Q: The target is a Cro/CI family transcriptional regulator from Enterococcus faecalis: MESRLLFLRIKNNYTQSFVSNYIHCSQSAYSRYESGATMVPVDILVKLSLLYSTSVDYILCLTDNPECYTKLNCITISNRK

The starting binder is an antibody Fv: VH: QVQLQESGPGLVKPSETLSLTCTVSGFSVTSYRLHWVRQAPGKGLEWLGVIYINGSTNYNTPFTSRLTISVDTSKNQFSLKLSSVTAADTAVYYCARSSFIAIAHWGQGTLVTVSS VL: EIVLTQSPDFQSVTPKEKVTITCRASQSVDIGLHWYQQKPDQSPKLLIKHVKLLESGIPSRFSGSGSGTDFTLTINSLEAEDAATYYCQQSEKSPYTFGQGTKLEIK

Here is the predicted structure of the unmutated complex.
Amino acid sequence: MESRLLFLRIKNNYTQSFVSNYIHCSQSAYSRYESGATMVPVDILVKLSLLYSTSVDYILCLTDNPECYTKLNCITISNRK
Amino acid sequence: QVQLQESGPGLVKPSETLSLTCTVSGFSVTSYRLHWVRQAPGKGLEWLGVIYINGSTNYNTPFTSRLTISVDTSKNQFSLKLSSVTAADTAVYYCARSSFIAIAHWGQGTLVTVSS
Amino acid sequence: EIVLTQSPDFQSVTPKEKVTITCRASQSVDIGLHWYQQKPDQSPKLLIKHVKLLESGIPSRFSGSGSGTDFTLTINSLEAEDAATYYCQQSEKSPYTFGQGTKLEIK
Repeated sequence: MESRLLFLRIKNNYTQSFVSNYIHCSQSAYSRYESGATMVPVDILVKLSLLYSTSVDYILCLTDNPECYTKLNCITISNRK
Repeated sequence: QVQLQESGPGLVKPSETLSLTCTVSGFSVTSYRLHWVRQAPGKGLEWLGVIYINGSTNYNTPFTSRLTISVDTSKNQFSLKLSSVTAADTAVYYCARSSFIAIAHWGQGTLVTVSS
Repeated sequence: EIVLTQSPDFQSVTPKEKVTITCRASQSVDIGLHWYQQKPDQSPKLLIKHVKLLESGIPSRFSGSGSGTDFTLTINSLEAEDAATYYCQQSEKSPYTFGQGTKLEIK
């Protein structure tokens, strides 16, 4: 299944090791999520949406709008007021 | 073994509807965004539109009133319909699939000529 | 709409030379810039995605660089099989757009 995981990682200048550590999995497991070789567990999608401050829908290429579904939550996390 | 193959009439009369089908193998039409791109003879590539896995679509601005992209999940196919064609719509039409956002997999293309 | 302008439109080159093709975007496309090769009577072939990521099976003599509005495709040692037309394409903003193309020929 197509995803934005590679794009989001490269855009943020993250390594696969950094992302895998954030979501608490091995780098090899993350690599399979990123390539689409393995389905991404729902709890990992939620963690990735927080890491990238975006929606699960955007990660899964269901929309081209990068804004979170609940804009206040994503904006508050990213901008800290 | 991702493969895409365009099919449909090579000749269409002006004012009629251009209709093409893309048959795919090696993946499900419900798992990737699917594109149509065309190339007029001797010209560059022109993106026509995309269909998302949820069935929503996004079309290039000049085509929003004439273009329909749809999916047939039972046949693992997706299609293009372009209404009210003119000679300016003569082109090679490509179906394609994105991977990692980039348009990584392309059909071989089919020439459609719009002529009386 | 984001316009991509390639330079040059055409270049005649000697084998083993370094070739550079540029793509300039009318507004920022961040890293949403990709490069394609198209030989006569063939479909486009993805070479490089996201500015600099080489697609699987593409020779290492191809490389990409840039960010934002200015991008470069480089062929470090041109081979005869590299005679083709090259397109940049942006995926940052709908509608997706292609550059006008750069045709490379072998001297």

Where do they meet?

A: All structures and binding effects here are computed predictions, not laboratory measurements. Numbering runs sequentially along each chain, without an antibody scheme. The heavy chain mainly meets the target's loops, around Glu2 and from Cys61 to Asp64. The light chain covers helical target residues Leu6, Phe7, Ile10 and Lys11.

Q: With that design as parent, could heavy-chain Tyr52 to Glu plus light-chain Ile31 to Leu weaken the interaction?

A: Yes, the predicted loss is large, and the parent stays. Heavy-chain Tyr52 hydrogen-bonds to target Asp64, while light-chain Ile31 rests against target Phe7, Ile10 and Lys11. The variant cannot be placed reliably, so repulsion between the new glutamate and Asp64 is only a possibility.

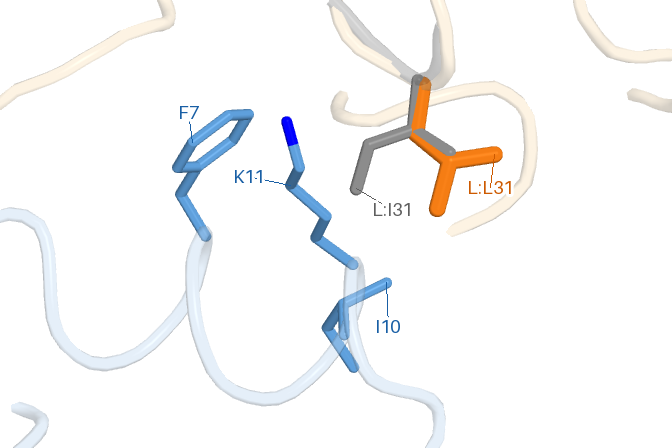
Light-chain Ile31 to Leu is overlaid on the parent's pose, with the old side chain gray, the new orange, and target Phe7, Ile10 and Lys11 blue. Dashes in these pictures mark polar contacts in a single prediction; the text goes by what most predictions agree on, which may be fewer bonds.

Q: What's the likely effect of heavy-chain Tyr32 to Phe?

A: No real change is predicted, so tyrosine stays. Either ring lies against target Met1 and Glu2, suggesting that the hydroxyl adds little here.

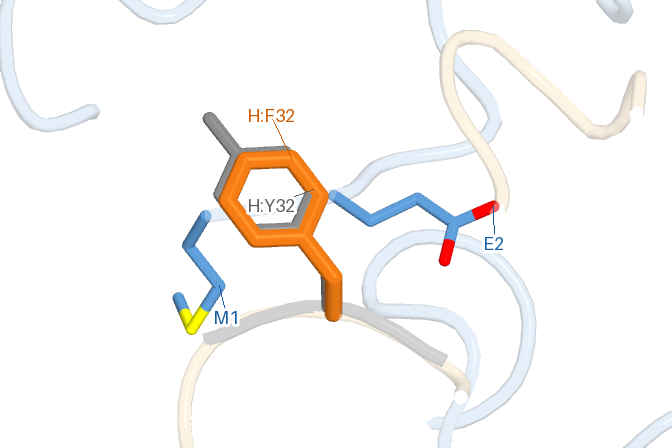
Heavy-chain Tyr32 to Phe is shown beside target Met1 and Glu2.

Q: Do heavy-chain Ser31 to Tyr and Tyr52 to Asn compromise binding relative to the parent?

A: Yes, severely in the prediction, and both are dropped. Heavy-chain Tyr31 keeps the backbone hydrogen bond to target Glu2 and adds contact with Met1. However, heavy-chain Asn52 gives up the bond to target Asp64, and heavy-chain Arg33 loses its salt bridge to Glu2. Those losses may explain the result, though neither replacement can be blamed alone.

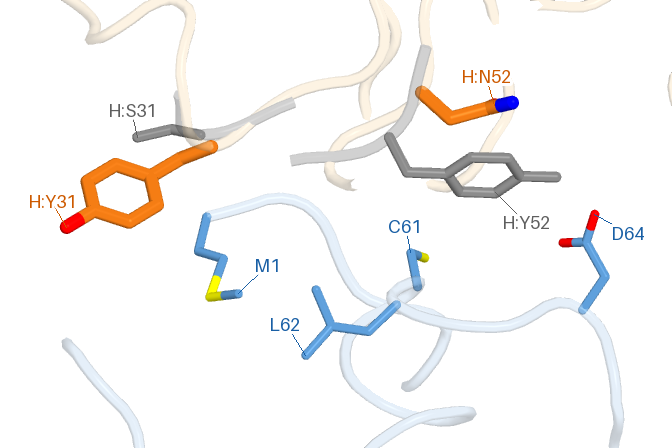
Heavy-chain Ser31 to Tyr and Tyr52 to Asn appear with target Met1, Cys61, Leu62 and Asp64.

Q: Is heavy-chain Asn54 to Ile better, worse or equivalent?

A: Equivalent, as modelled, and it is not kept. A glancing contact with target Leu62 becomes fuller hydrophobic packing, with no evident benefit.

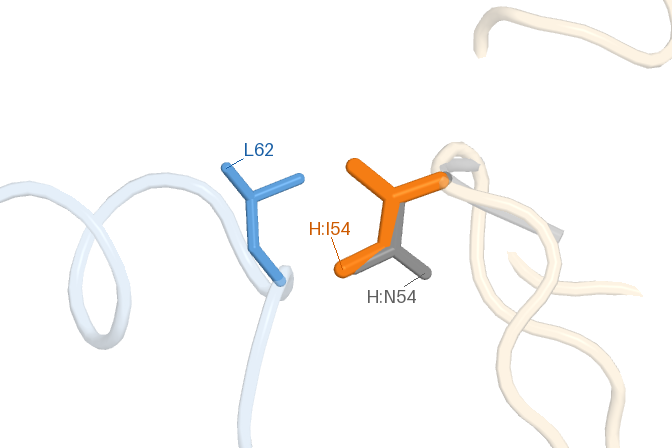
Heavy-chain Asn54 to Ile is shown beside target Leu62.

Q: Could heavy-chain Ile101 to Asp plus light-chain Leu53 to Val weaken the interaction?

A: Yes, weaker binding is expected, so the parent stands. Heavy-chain Asp101 gains a salt bridge to target Arg4, but loses the backbone hydrogen bond to Glu2 and puts a negative charge near that acid. The shorter light-chain Val53 leaves target Leu6 and only grazes Ile10. These costs plausibly outweigh the gains, which include a bridge from heavy-chain Arg33 to target Asp64.

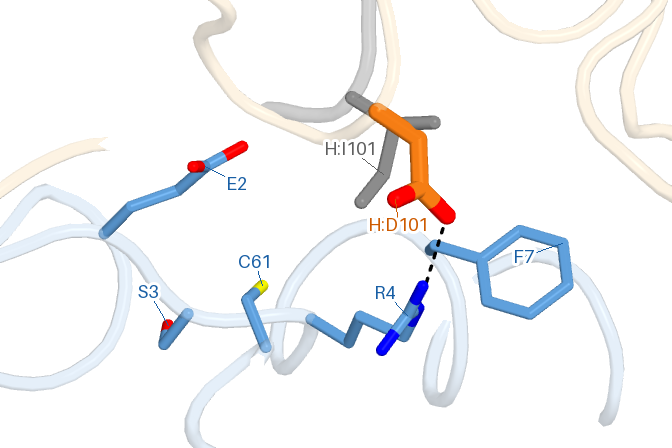
Heavy-chain Ile101 to Asp appears with target Glu2, Arg4 and Phe7.

Q: What should follow from heavy-chain Ile101 to Met with light-chain Gly32 to Ala?

A: A predicted gain in binding, making this the new parent. Heavy-chain Met101 keeps the backbone bond to target Glu2 and the contact with Arg4, and also reaches Phe7. Light-chain Ala32 brushes that same ring, where glycine has no stable contact. Heavy-chain Arg33 also bridges to target Asp64. Better nonpolar cover of Phe7 may help, but this step does not separate the replacements.

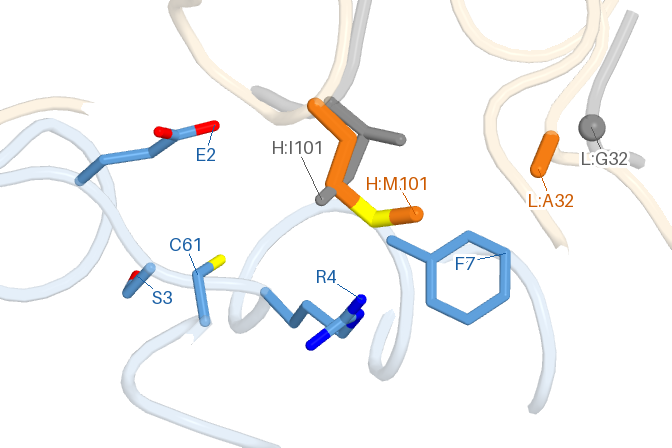
Heavy-chain Ile101 to Met and light-chain Gly32 to Ala appear with target Glu2, Arg4 and Phe7.

Q: Does heavy-chain Arg33 to Glu with light-chain Lys49 to Leu compromise binding?

A: Yes, the computed loss is large, and neither is kept. In the parent, heavy-chain Arg33 pairs with target Glu2 and Asp64, and light-chain framework residue Lys49 touches target Leu6. No dependable arrangement emerges for the variant, but a glutamate between those acids would probably be repelled.

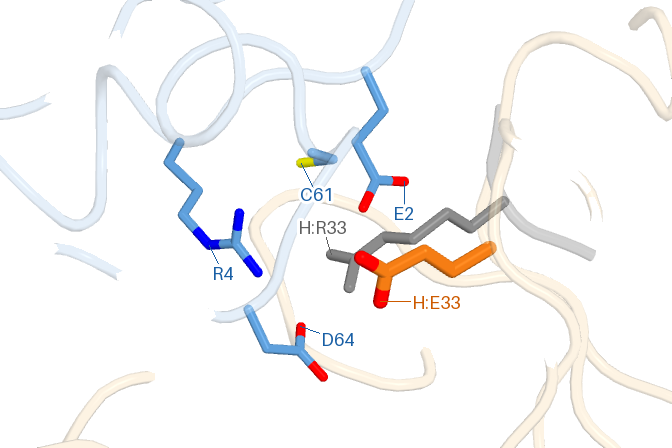
Heavy-chain Arg33 to Glu is drawn with target Glu2, Arg4, Cys61 and Asp64.

Q: Is heavy-chain Phe100 to Pro plus light-chain Asp30 to Trp better, worse or equivalent?

A: Far worse by prediction, so the parent remains. The pair removes a ring lying against target Leu6 and Ser35 and a salt bridge to target Lys11. Proline might also distort the heavy chain's third binding loop, but the variant's placement is too uncertain to tell.

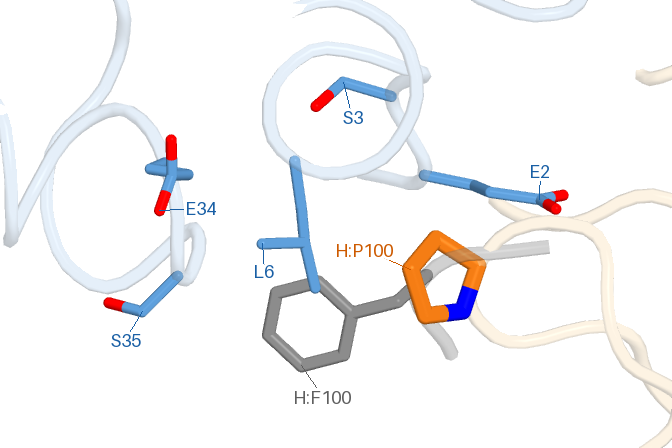
Heavy-chain Phe100 to Pro is drawn with target Leu6, Glu34 and Ser35.

Q: Could heavy-chain Tyr52 to Phe plus light-chain Tyr96 to Arg weaken the interaction?

A: Yes, it is predicted to weaken greatly, and both are discarded. Each tyrosine hydrogen-bonds to target Asp64. Heavy-chain Phe52 lies along target Leu62, Thr63 and Asp64 without that bond. Light-chain Arg96 forms a salt bridge to Asp64 but approaches target Arg4. The lost bonds and the neighboring positive charges could both contribute.

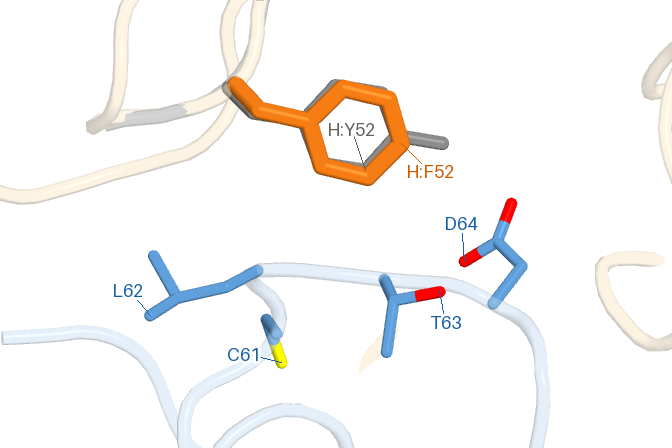
Heavy-chain Tyr52 to Phe appears with target Leu62, Thr63 and Asp64.

Q: What's the likely effect of heavy-chain Arg33 to Ile and Asn54 to Leu?

A: A predicted loss, leaving the parent in place. Heavy-chain Leu54 still meets target Leu62, and heavy-chain Ile33 keeps the backbone bond to target Glu2 and the packing against Glu2 and Cys61. The salt bridges to Glu2 and Asp64 vanish, however, and new hydrogen bonds to those acids from elsewhere apparently fail to compensate.

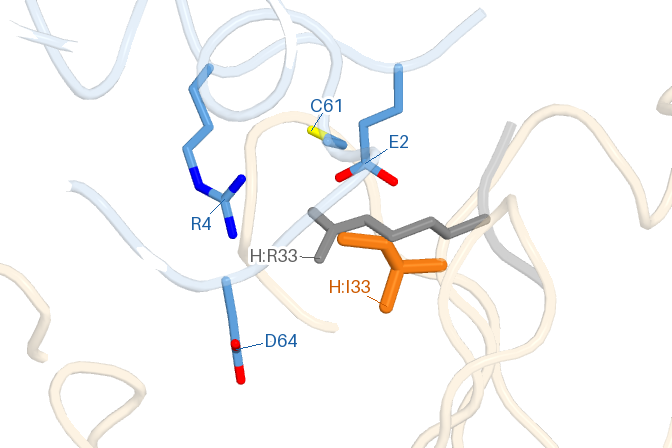
Heavy-chain Arg33 to Ile is shown with target Glu2, Arg4, Cys61 and Asp64.

Q: Does light-chain Ser94 to Arg compromise binding?

A: Yes, predicted binding falls sharply, and the parent is retained. Arginine trades a backbone hydrogen bond to target Asp64 for a salt bridge. Meanwhile heavy-chain Arg33 loses its own bridge to Asp64 and its contact with target Cys61, and heavy-chain Tyr52 leaves target Leu62. The long side chain may be crowding its neighbors.

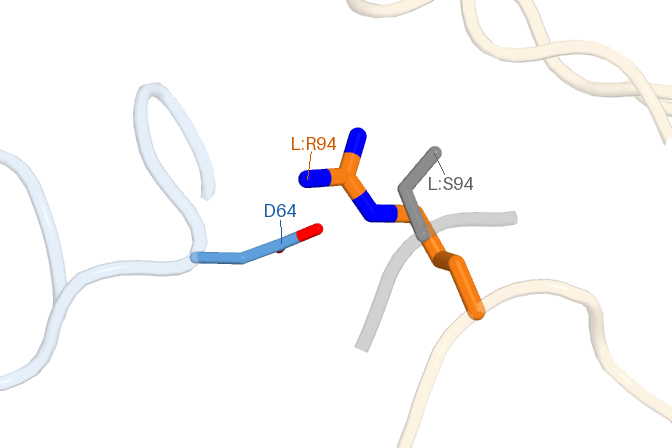
Light-chain Ser94 to Arg is shown beside target Asp64.

Q: Is light-chain Glu92 to Asp better, worse or equivalent?

A: Better, as modelled, and it becomes the parent. Glutamate skims target Phe7 and Asp64, whereas the shorter aspartate skims only Asp64. Light-chain Asp30 now settles against Phe7, so the benefit may be indirect, although these small shifts do not clearly explain it.

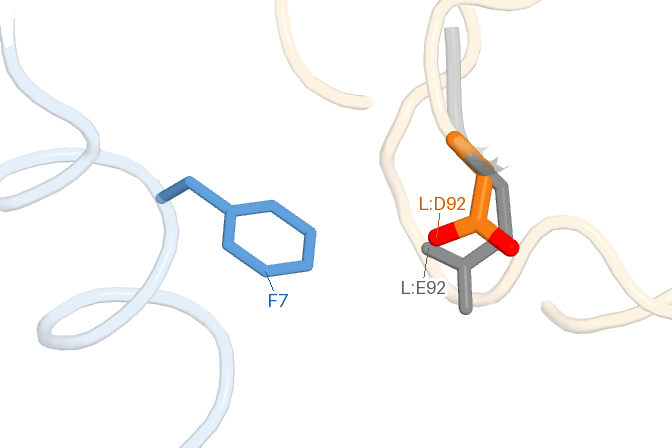
Light-chain Glu92 to Asp is drawn with target Phe7.

Q: Could heavy-chain Tyr52 to Asn together with light-chain Ser94 to Arg weaken the interaction?

A: Unlikely; the pair is predicted to strengthen it, and both carry forward. Heavy-chain Asn52 gives up the bond to target Asp64 and only brushes Cys61 and Leu62. Light-chain Arg94, although near target Arg4, keeps the backbone bond to Asp64, adds a salt bridge to it, and hydrogen-bonds to the Cys61 backbone.

Each replacement appears in an earlier losing step. Perhaps removing the bulky tyrosine makes room for arginine, which takes over its hold on Asp64. The parent also differs from those earlier ones, so this remains an inference.

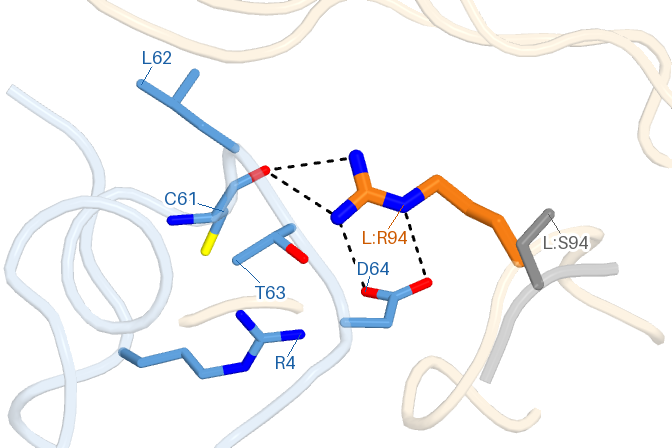
Light-chain Ser94 to Arg appears with target Arg4, Cys61 and Asp64.

Q: What should follow from heavy-chain Phe100 to Ser with light-chain Arg94 to Thr?

A: Little change in predicted binding, so the parent stays. Heavy-chain Ser100 still touches target Leu6 but leaves Glu34 and Ser35. Light-chain Thr94 loses the salt bridge and the bond to target Cys61, yet holds Asp64 through backbone and side-chain hydrogen bonds and puts no charge near Arg4. New contacts from heavy-chain Tyr32 to target Met1 and Gly36 may help balance the losses.

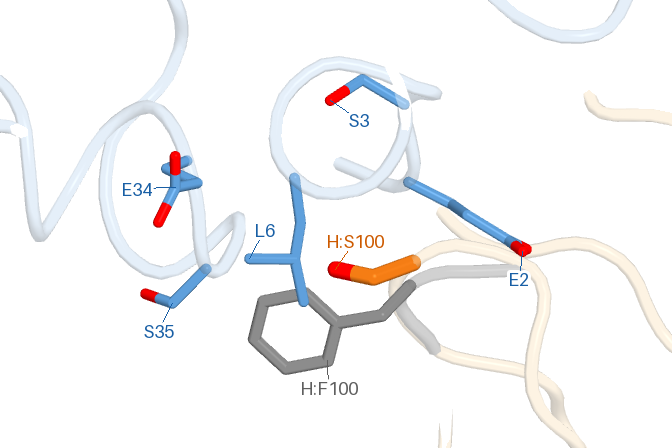
Heavy-chain Phe100 to Ser is shown with target Leu6, Glu34 and Ser35.

Q: Does heavy-chain Phe100 to Leu with light-chain Arg94 to Ser compromise binding?

A: Yes, the prediction is worse, and neither is kept. Heavy-chain Leu100 retains target Leu6 and Ser35 but loses Glu34. Light-chain Ser94 keeps only the backbone bond to target Asp64. Comparison with threonine suggests that a side-chain bond to Asp64 matters, although the heavy-chain replacement differs too.

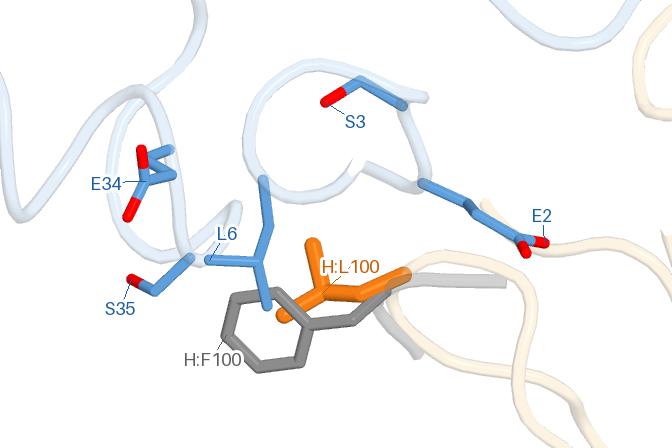
Heavy-chain Phe100 to Leu is shown with target Leu6, Glu34 and Ser35.

Q: Which design is best overall?

A: The one combining heavy-chain Tyr52 to Asn and Ile101 to Met with light-chain Gly32 to Ala, Glu92 to Asp and Ser94 to Arg. It is predicted to bind far better than the start, with a confidently modelled interface: VH: QVQLQESGPGLVKPSETLSLTCTVSGFSVTSYRLHWVRQAPGKGLEWLGVININGSTNYNTPFTSRLTISVDTSKNQFSLKLSSVTAADTAVYYCARSSFMAIAHWGQGTLVTVSS VL: EIVLTQSPDFQSVTPKEKVTITCRASQSVDIALHWYQQKPDQSPKLLIKHVKLLESGIPSRFSGSGSGTDFTLTINSLEAEDAATYYCQQSDKRPYTFGQGTKLEIK

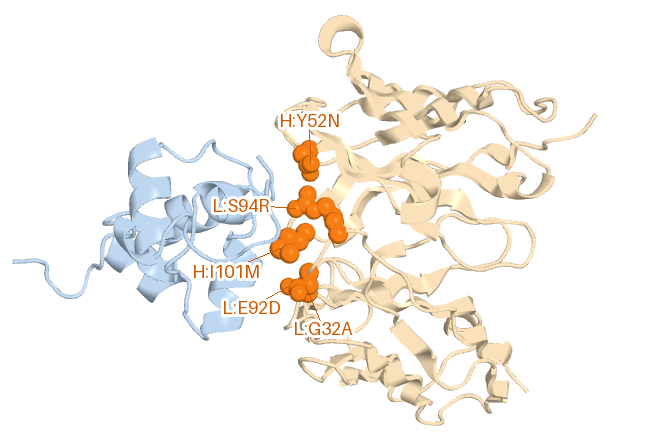
The final complex shows the target in pale blue and the binder in pale orange, with side chains that differ from the start as orange spheres.

Q: What does this target want from a binder?

A: The predictions favor polar partners for its acids. Target Glu2 takes a salt bridge from heavy-chain Arg33 and hydrogen bonds from heavy-chain Ser31, Ser98 and Met101, mostly through their backbones. Target Asp64 suits arginine, or perhaps threonine, at light-chain position 94 alongside the small heavy-chain Asn52.

Over target Leu6, Phe7 and Ile10, they favor largely nonpolar cover from heavy-chain Met101 and light-chain Ile31, Ala32, His50 and Leu53, with light-chain Asp30 pairing with target Lys11. Heavy-chain Phe100 adds packing, though its ring appears replaceable in some company.

Mostly on the evidence of paired replacements, they disfavor acids at heavy-chain positions 33, 52 and 101, losing heavy-chain Arg33, and adding arginine near target Asp64 while an aromatic ring still fills heavy-chain position 52.